User: Which surface does this minibinder cover on its target, a pectinesterase inhibitor domain-containing protein from Pooideae?

Target: MAAAIQQQQQHMSLLLLTFLLAASTAAARPSYVIKSTCVVITNATVGTPYRYCVRTLSADPAAAPATDARGLAIAAAKLTATNVSSTLHLLNLLVDALQNCIVTYQFMQGDVAGALDDLSAGRLDVASPKLKSASFQPDFCELAMMESDTNKDPVSEENNANQLVSGMAYNIAELVANRRPPPPR

Starting binder: GLRVELRGKDLIIYLDGEEYVIRDLKDGRQFFGWDDKRGRRVAVYVDREPDKVKVRIKVGDEKFKATLPRQ

Co-folded model of the target and the binder:
């Protein structure tokens, strides 16, 4: 009677150990689920590249606990949601940067208009600071574009050209202002 | 490196061992001037948020960012 009970406990302990070993080998199967799923979807009408599929899902911690294709679809959808959210944030930053650039060019437009009035009236010493300020507005547009963090400035060539031409106007106005004779004593 | 300080109304920029003193202009947001030693343009944009001050700087063709505590 004691020997039969001890043999039954050894069988239960051995079965538990084999279940634990089987669970360990089943835990390794998530990479099999990824590979088998990626093989199938590579052959879809608009297929996913196999290397991309395996690399992307294997690197994703949310895909690691997936035991079937449904779990992988959820993980892939979560990756998509993250990328969409990140892209929307970058797009909003770009819109804000472009709106700030519009403001800087409105400042520039006002400075140039005022300087033209002053130059036409012979007020070179009043025009010159306006032209200096105008010559920096393209720089401020470029600085506003830094916030987008995309390193893409759709008006980069225009900013450079506007800095050069307004800087030239400033330098010529300064030259003329400095040559103006002093008032009579 | 870049280091940025506020000293009264002046913005002080330390870049590569050089000191630039930038005066406030246009709504306290745009500061600009010349680096006469090196013949370079200096533009500074200041964005004041409730808890911090973000500073964007262009010296010649080089651009930098810094964040300062709100004061």
């Amino acid at each position: 009677m004691a020997a039969a009970i001890q043999q039954q406990q050894q069988h239960m302990s051995l079965l538990l150990l084999t279940f634990l070993l089987a669970a360990s080998t089943a835990a390794a199967r998530p990479s099999y689920v990824i590979k088998s799923t990626c093989v199938v979807i590579t052959n879809a009408t608009v297929g996913t590249p196999y290397r991309y599929c395996v690399r992307t899902l294997s690197a994703d911690p949310a895909a690691a606990p997936a035991t079937d294709a449904r779990g992988l679809a959820i993980a892939a959808a979560k990756l998509t949601a993250t990328n969409v959210s990140s892209t929307l944030h970058l797009l909003n930053l770009l819109v804000d940067a472009l709106q700030n650039c519009i403001v800087t060019y409105q400042f520039m437009q006002g400075d140039v208009a005022g300087a033209l009035d002053d130059l036409s009236a012979g007020r070179l010493d009043v025009a010159s600071p306006k032209l200096k300020s105008a010559s920096f507005q393209p720089d401020f547009c470029e600085l506003a574009m830094m916030e987008s963090d995309t390193n893409k400035d759709p008006v980069s060539e225009e900013n450079n050209a506007n800095q050069l031409v307004s800087g030239m106007a400033y330098n010529i106005a300064e030259l003329v202002a400095n040559r103006r004779p002093p008032p009579p004593r | 490196g870049l280091r940025v300080e506020l000293r009264g109304k002046d913005l002080i920029i330390y870049l590569d061992g050089e000191e630039y003193v930038i005066r406030d202009l246009k709504d306290g947001r745009q500061f600009f001037g010349w680096d006469d030693k090196r013949g370079r343009r200096v533009a500074v944009y200041v964005d004041r948020e409730p808890d911090k001050v973000k500073v964007r700087i262009k010296v010649g063709d080089e651009k930098f960012k810094a964040t300062l505590p709100r004061q």

Advisor: Its strands cover a helical face where hydrophobic F136, F140, L143 and M146 lie among acidic D139, E142 and E147. Below, positions up to 71 are the binder's and higher ones the target's. Every structure and outcome here is computed, not measured.

User: Can I order V42A/A43V/F64S without worrying about losing binding?

Advisor: No, predicted binding drops. A43 originally rests against target F140, while V42 and F64 only graze the target. The variant has no reliable pose, leaving the cause unclear.

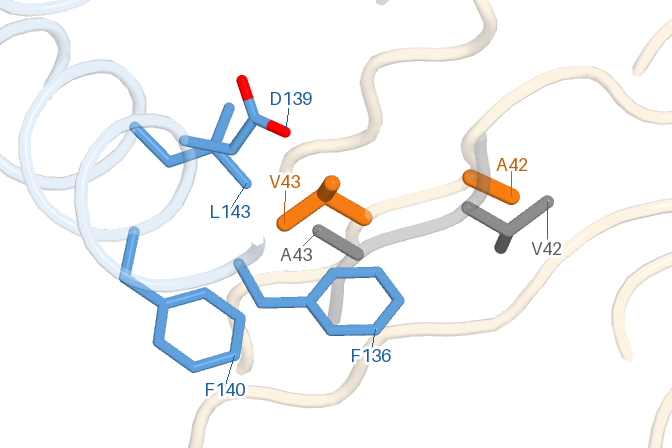
A43V and V42A near target F136, D139, F140 and L143, with old side chains gray, new ones orange and target residues blue. In every panel, a dashed line is a polar contact in that particular model; the text counts only contacts that most of the models share.

User: Is the effect of F31G/A43I/F64W on affinity positive, negative, or null?

Advisor: Essentially null, as modelled. Isoleucine 43 reaches beyond target F140 to F136, D139 and L143. The binder shifts, gaining an R29 salt bridge to D96 but losing Q30's hydrogen bond to Q137, so the changes may cancel.

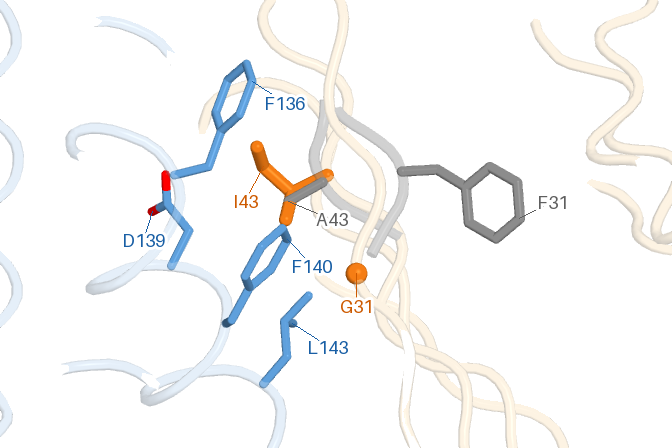
A43I and F31G near target F136, D139, F140 and L143.

User: Tag D27Y/I57V/K58Y as better, worse or tie.

Advisor: Far worse, by prediction. K58 normally bridges target D139 and E142, and tyrosine lacks its charge. That may contribute, but no dependable pose shows it.

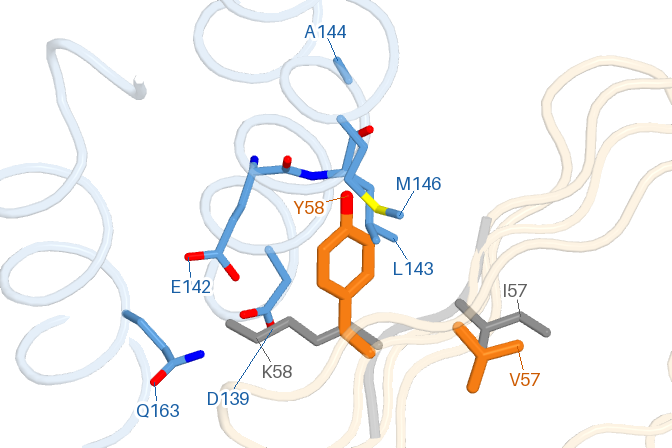
K58Y and I57V overlaid on the earlier pose, near target D139, E142 and L143.

User: Say what A43P/K63E/K65Q does to the interaction.

Advisor: It greatly loosens the predicted interaction, leaving the pose uncertain. Proline may distort the strand over target F140, and glutamate 63 could repel E142, which the lysine touches.

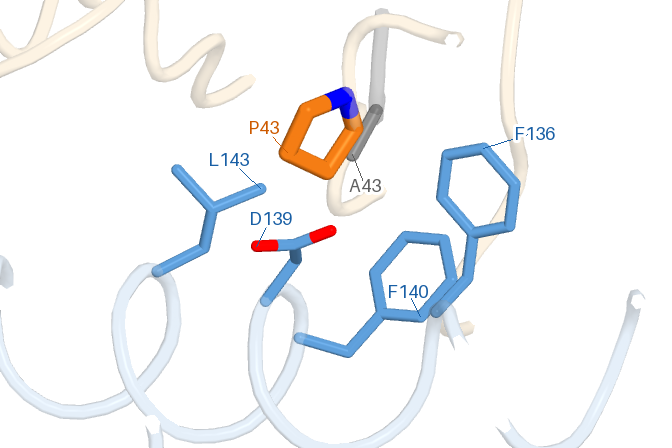
A43P overlaid on the earlier pose, near target F136 and F140.

User: Is R56Q/K65A safe to order?

Advisor: Yes, binding is expected to hold steady. Glutamine 56 loses the salt bridge to target E147 but keeps L143 and M146 and hydrogen-bonds to L143's backbone. Alanine 65 hardly reaches M146. The starting design remains the incumbent.

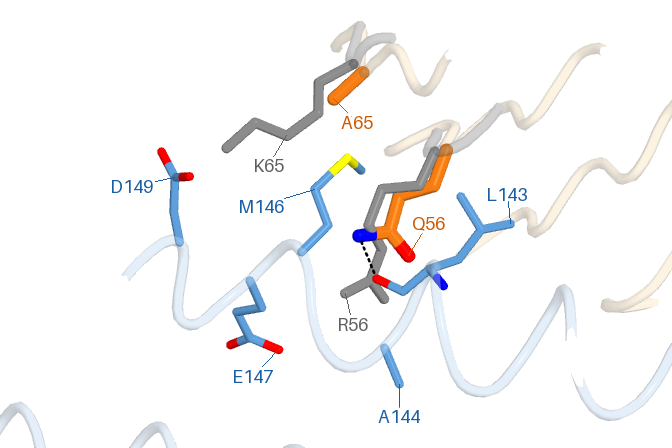
R56Q and K65A near target L143, M146 and E147.

User: Which way does L15I/R56Y move affinity?

Advisor: Strongly upward in the prediction, making this design the incumbent. Tyrosine 56 trades arginine's salt bridge for packing across target L143, M146 and E147. Position 15 makes no lasting contact, so the ring covering this largely nonpolar patch is the likelier cause. Elsewhere, binder R29 gains D96 and F31 gains T104 and F140, while Q30 loses Q137 and F140.

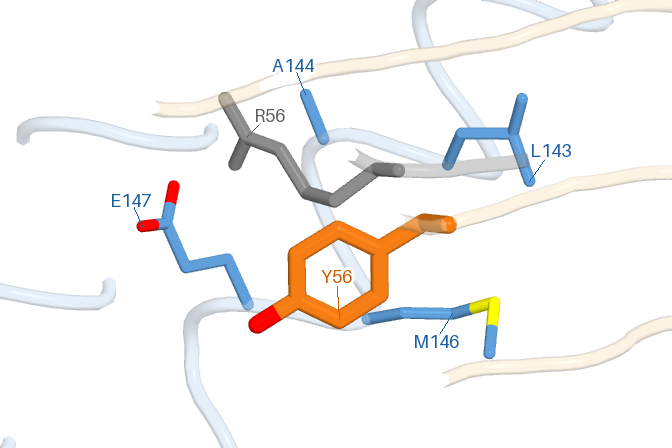
R56Y near target L143, A144, M146 and E147.

User: Is F32M/A43K/D47N better, worse or a tie?

Advisor: Much worse, as computed. Lysine 43 pairs with target D139, while binder R41 loses both D139 and S135, suggesting competition for one acid. Asparagine 47 gains a hydrogen bond to E147, and position 32 stays marginal.

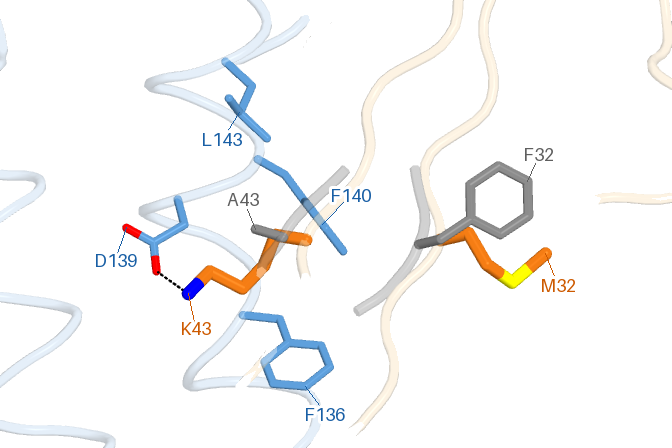
A43K and F32M near target F136, D139 and F140.

User: What does F31N/R41K/D47H do to the interaction?

Advisor: It tightens the modelled interaction and becomes the incumbent. Histidine 47 replaces an acid beside target E147 and hydrogen-bonds to it, plausibly relieving repulsion. Lysine 41 retains the S135 backbone bond and D139 salt bridge but drops Q163. Asparagine 31 keeps F140, losing T104 and A144. No single mutation can take the credit.

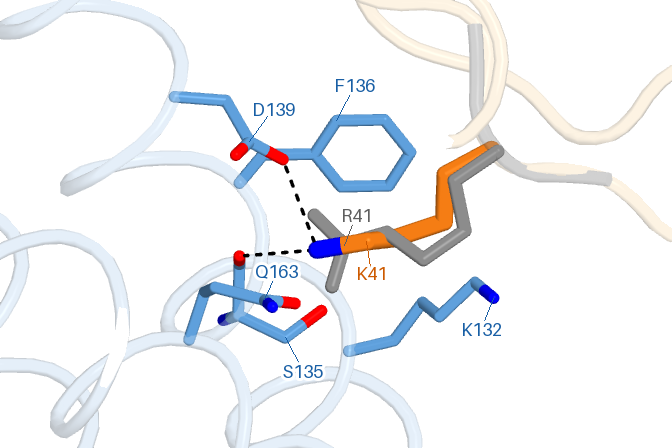
R41K near target S135, F136, D139 and Q163.

User: Can I order G28K/N31K/Y56R and keep binding?

Advisor: No, expect a steep drop. Arginine 56 bridges to target D149 but gives up tyrosine's packing against E147. Lysine 28 has no stable contact and lysine 31 still meets F140, which points toward the missing ring.

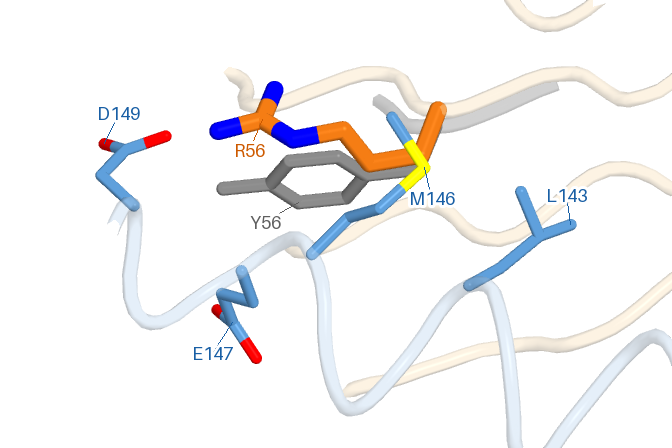
Y56R near target L143, M146, E147 and D149.

User: Is A43I/Y56K positive, negative or null for affinity?

Advisor: Strongly negative, by prediction. Isoleucine 43 broadens its contacts and lysine 56 pairs with target E147, but binder Y45 and H47 lose their hydrogen bonds to that acid. Since A43I appears in an earlier tie, replacing tyrosine is more suspect.

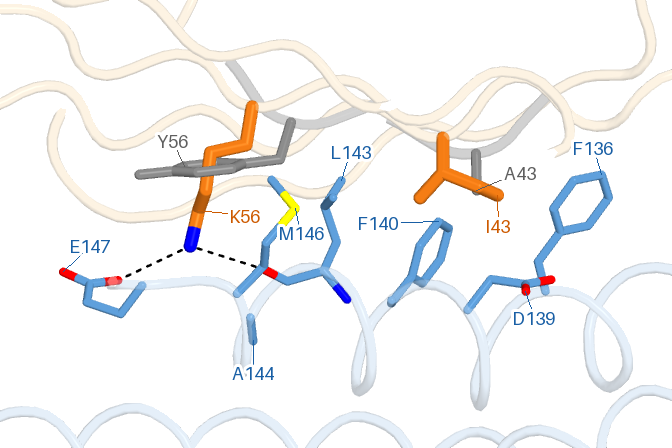
A43I and Y56K near target F140, L143, M146 and E147.

User: How would you tag A43Y/K58Y?

Advisor: Far worse in the model, with no trustworthy pose. Tyrosine may crowd alanine's place against target F136 and F140, and position 58 again loses its charge.

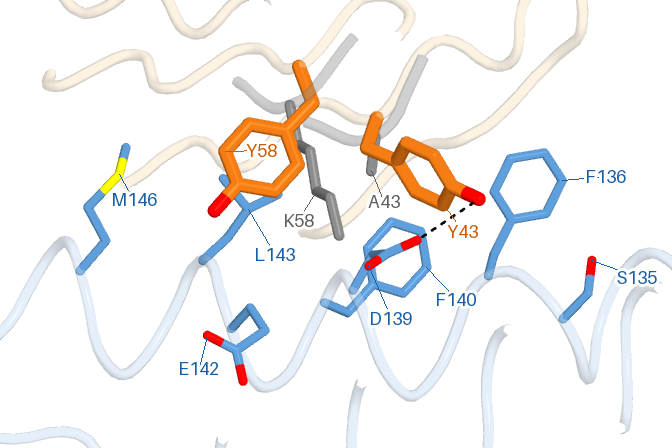
A43Y and K58Y near target F136, D139, F140 and E142.

User: Say how F32V/K41I/K54E affects the interaction.

Advisor: It is predicted to loosen sharply. Isoleucine 41 keeps target F136 but cannot bond to S135 or D139, and glutamate 54 replaces a salt bridge to E147 with a like charge. Either could hurt, while position 32 remains peripheral.

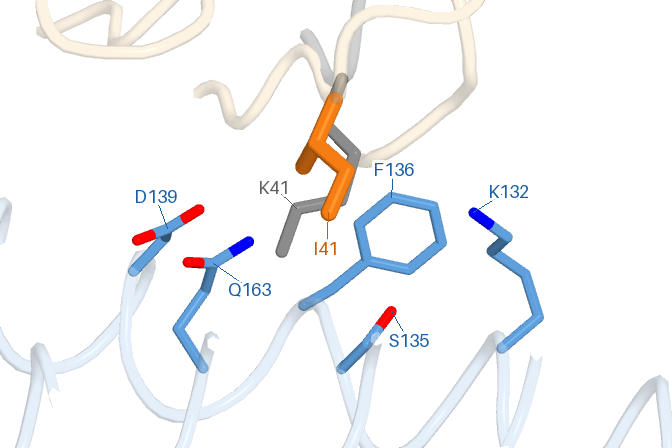
K41I near target S135, F136 and D139.

User: Could I order F32W/W34V/K58M without sacrificing binding?

Advisor: Yes, predicted binding holds, though the incumbent stays. Methionine 58 loses both salt bridges yet still lies along target D139, E142 and L143, suggesting that packing matters more than charge here. Positions 32 and 34 only brush the target, before and after.

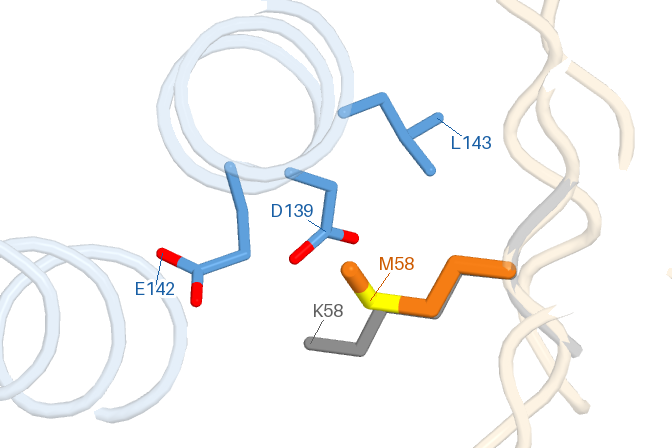
K58M near target D139, E142 and L143.

User: What is the effect of K41R/Y56K/K58R on affinity?

Advisor: Heavily negative, as computed. With lysine at 56, binder H47 again loses target E147. Arginine 58 keeps the salt bridges but loses the packing, and arginine 41 approaches positively charged K132. Any of these may contribute.

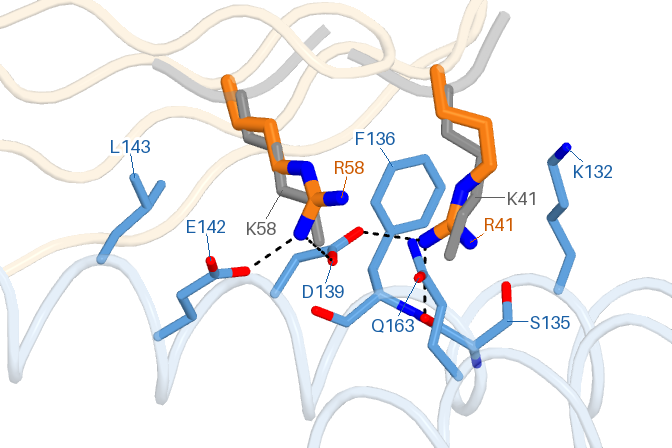
K41R and K58R near target K132, D139, E142 and L143.

User: Better, worse or tie for A43S/K65R?

Advisor: A predicted tie, so neither mutation is kept. Serine 43 hydrogen-bonds to target D139 but leaves F136, and arginine 65 adds a salt bridge to D149. These polar bonds may merely repay the cost of displacing water.

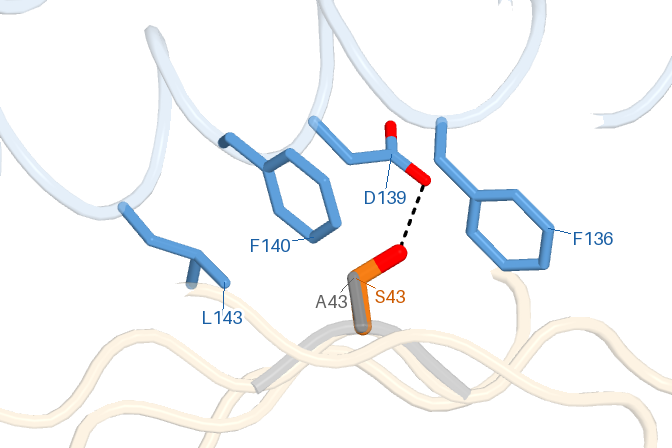
A43S near target F136, D139 and F140.

User: What happens to the interaction with N31F/F32M?

Advisor: It loosens greatly in the model. Phenylalanine 31 scarcely reaches target F140, while methionine 32 settles onto F136 and F140. The binder shifts, losing D35's salt bridge to K132 and K54's packing against E147, which may outweigh the gains.

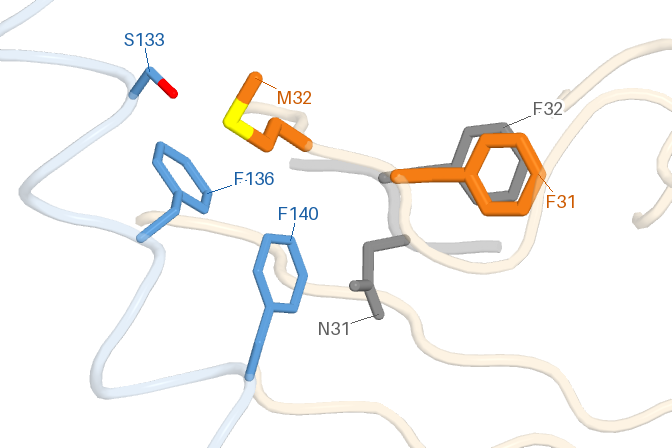
F32M and N31F near target S133, F136 and F140, with the old binder overlaid on the new pose.

User: Which design is best overall?

Advisor: The incumbent, carrying L15I/F31N/R41K/D47H/R56Y, has a confidently modelled interface and far better predicted binding than the start.

Its sequence: GLRVELRGKDLIIYIDGEEYVIRDLKDGRQNFGWDDKRGRKVAVYVHREPDKVKVYIKVGDEKFKATLPRQ

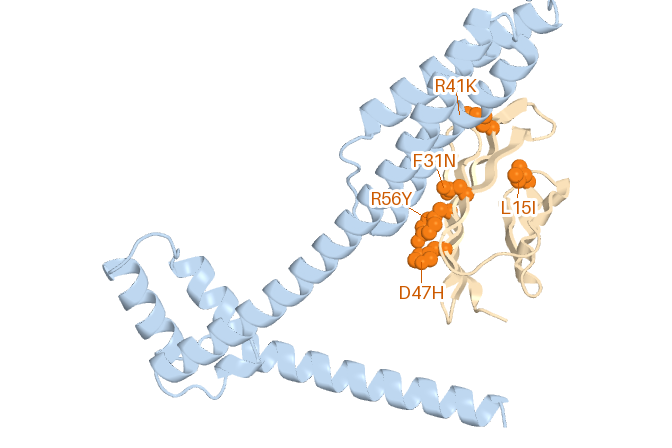
The final complex, with the target pale blue, the binder pale orange and mutated side chains as orange spheres.

User: What does this target want from a binder?

Advisor: The predictions favor nonpolar packing bordered by partners for the target's acids, though mutations come in groups, so individual roles are inferred. The clearest preference is tyrosine at 56, over L143, M146 and E147. Every design swapping it for lysine or arginine fares much worse.

Around target E147, they favor hydrogen bonds from Y45 and H47 and a positive charge at 54. Position 41 suits lysine or arginine reaching S135 and D139. Position 58 suits a flexible chain, lysine or methionine, lying along D139, E142 and L143, with K63 and K65 covering M146. Over F140, the best design has N31 and A43, and serine or isoleucine seems tolerable at 43.

The predictions argue against proline, lysine or tyrosine at 43, tyrosine at 58, and acids at 54 or 63 facing the target's own. Extra salt bridges alone do not ensure better predicted binding.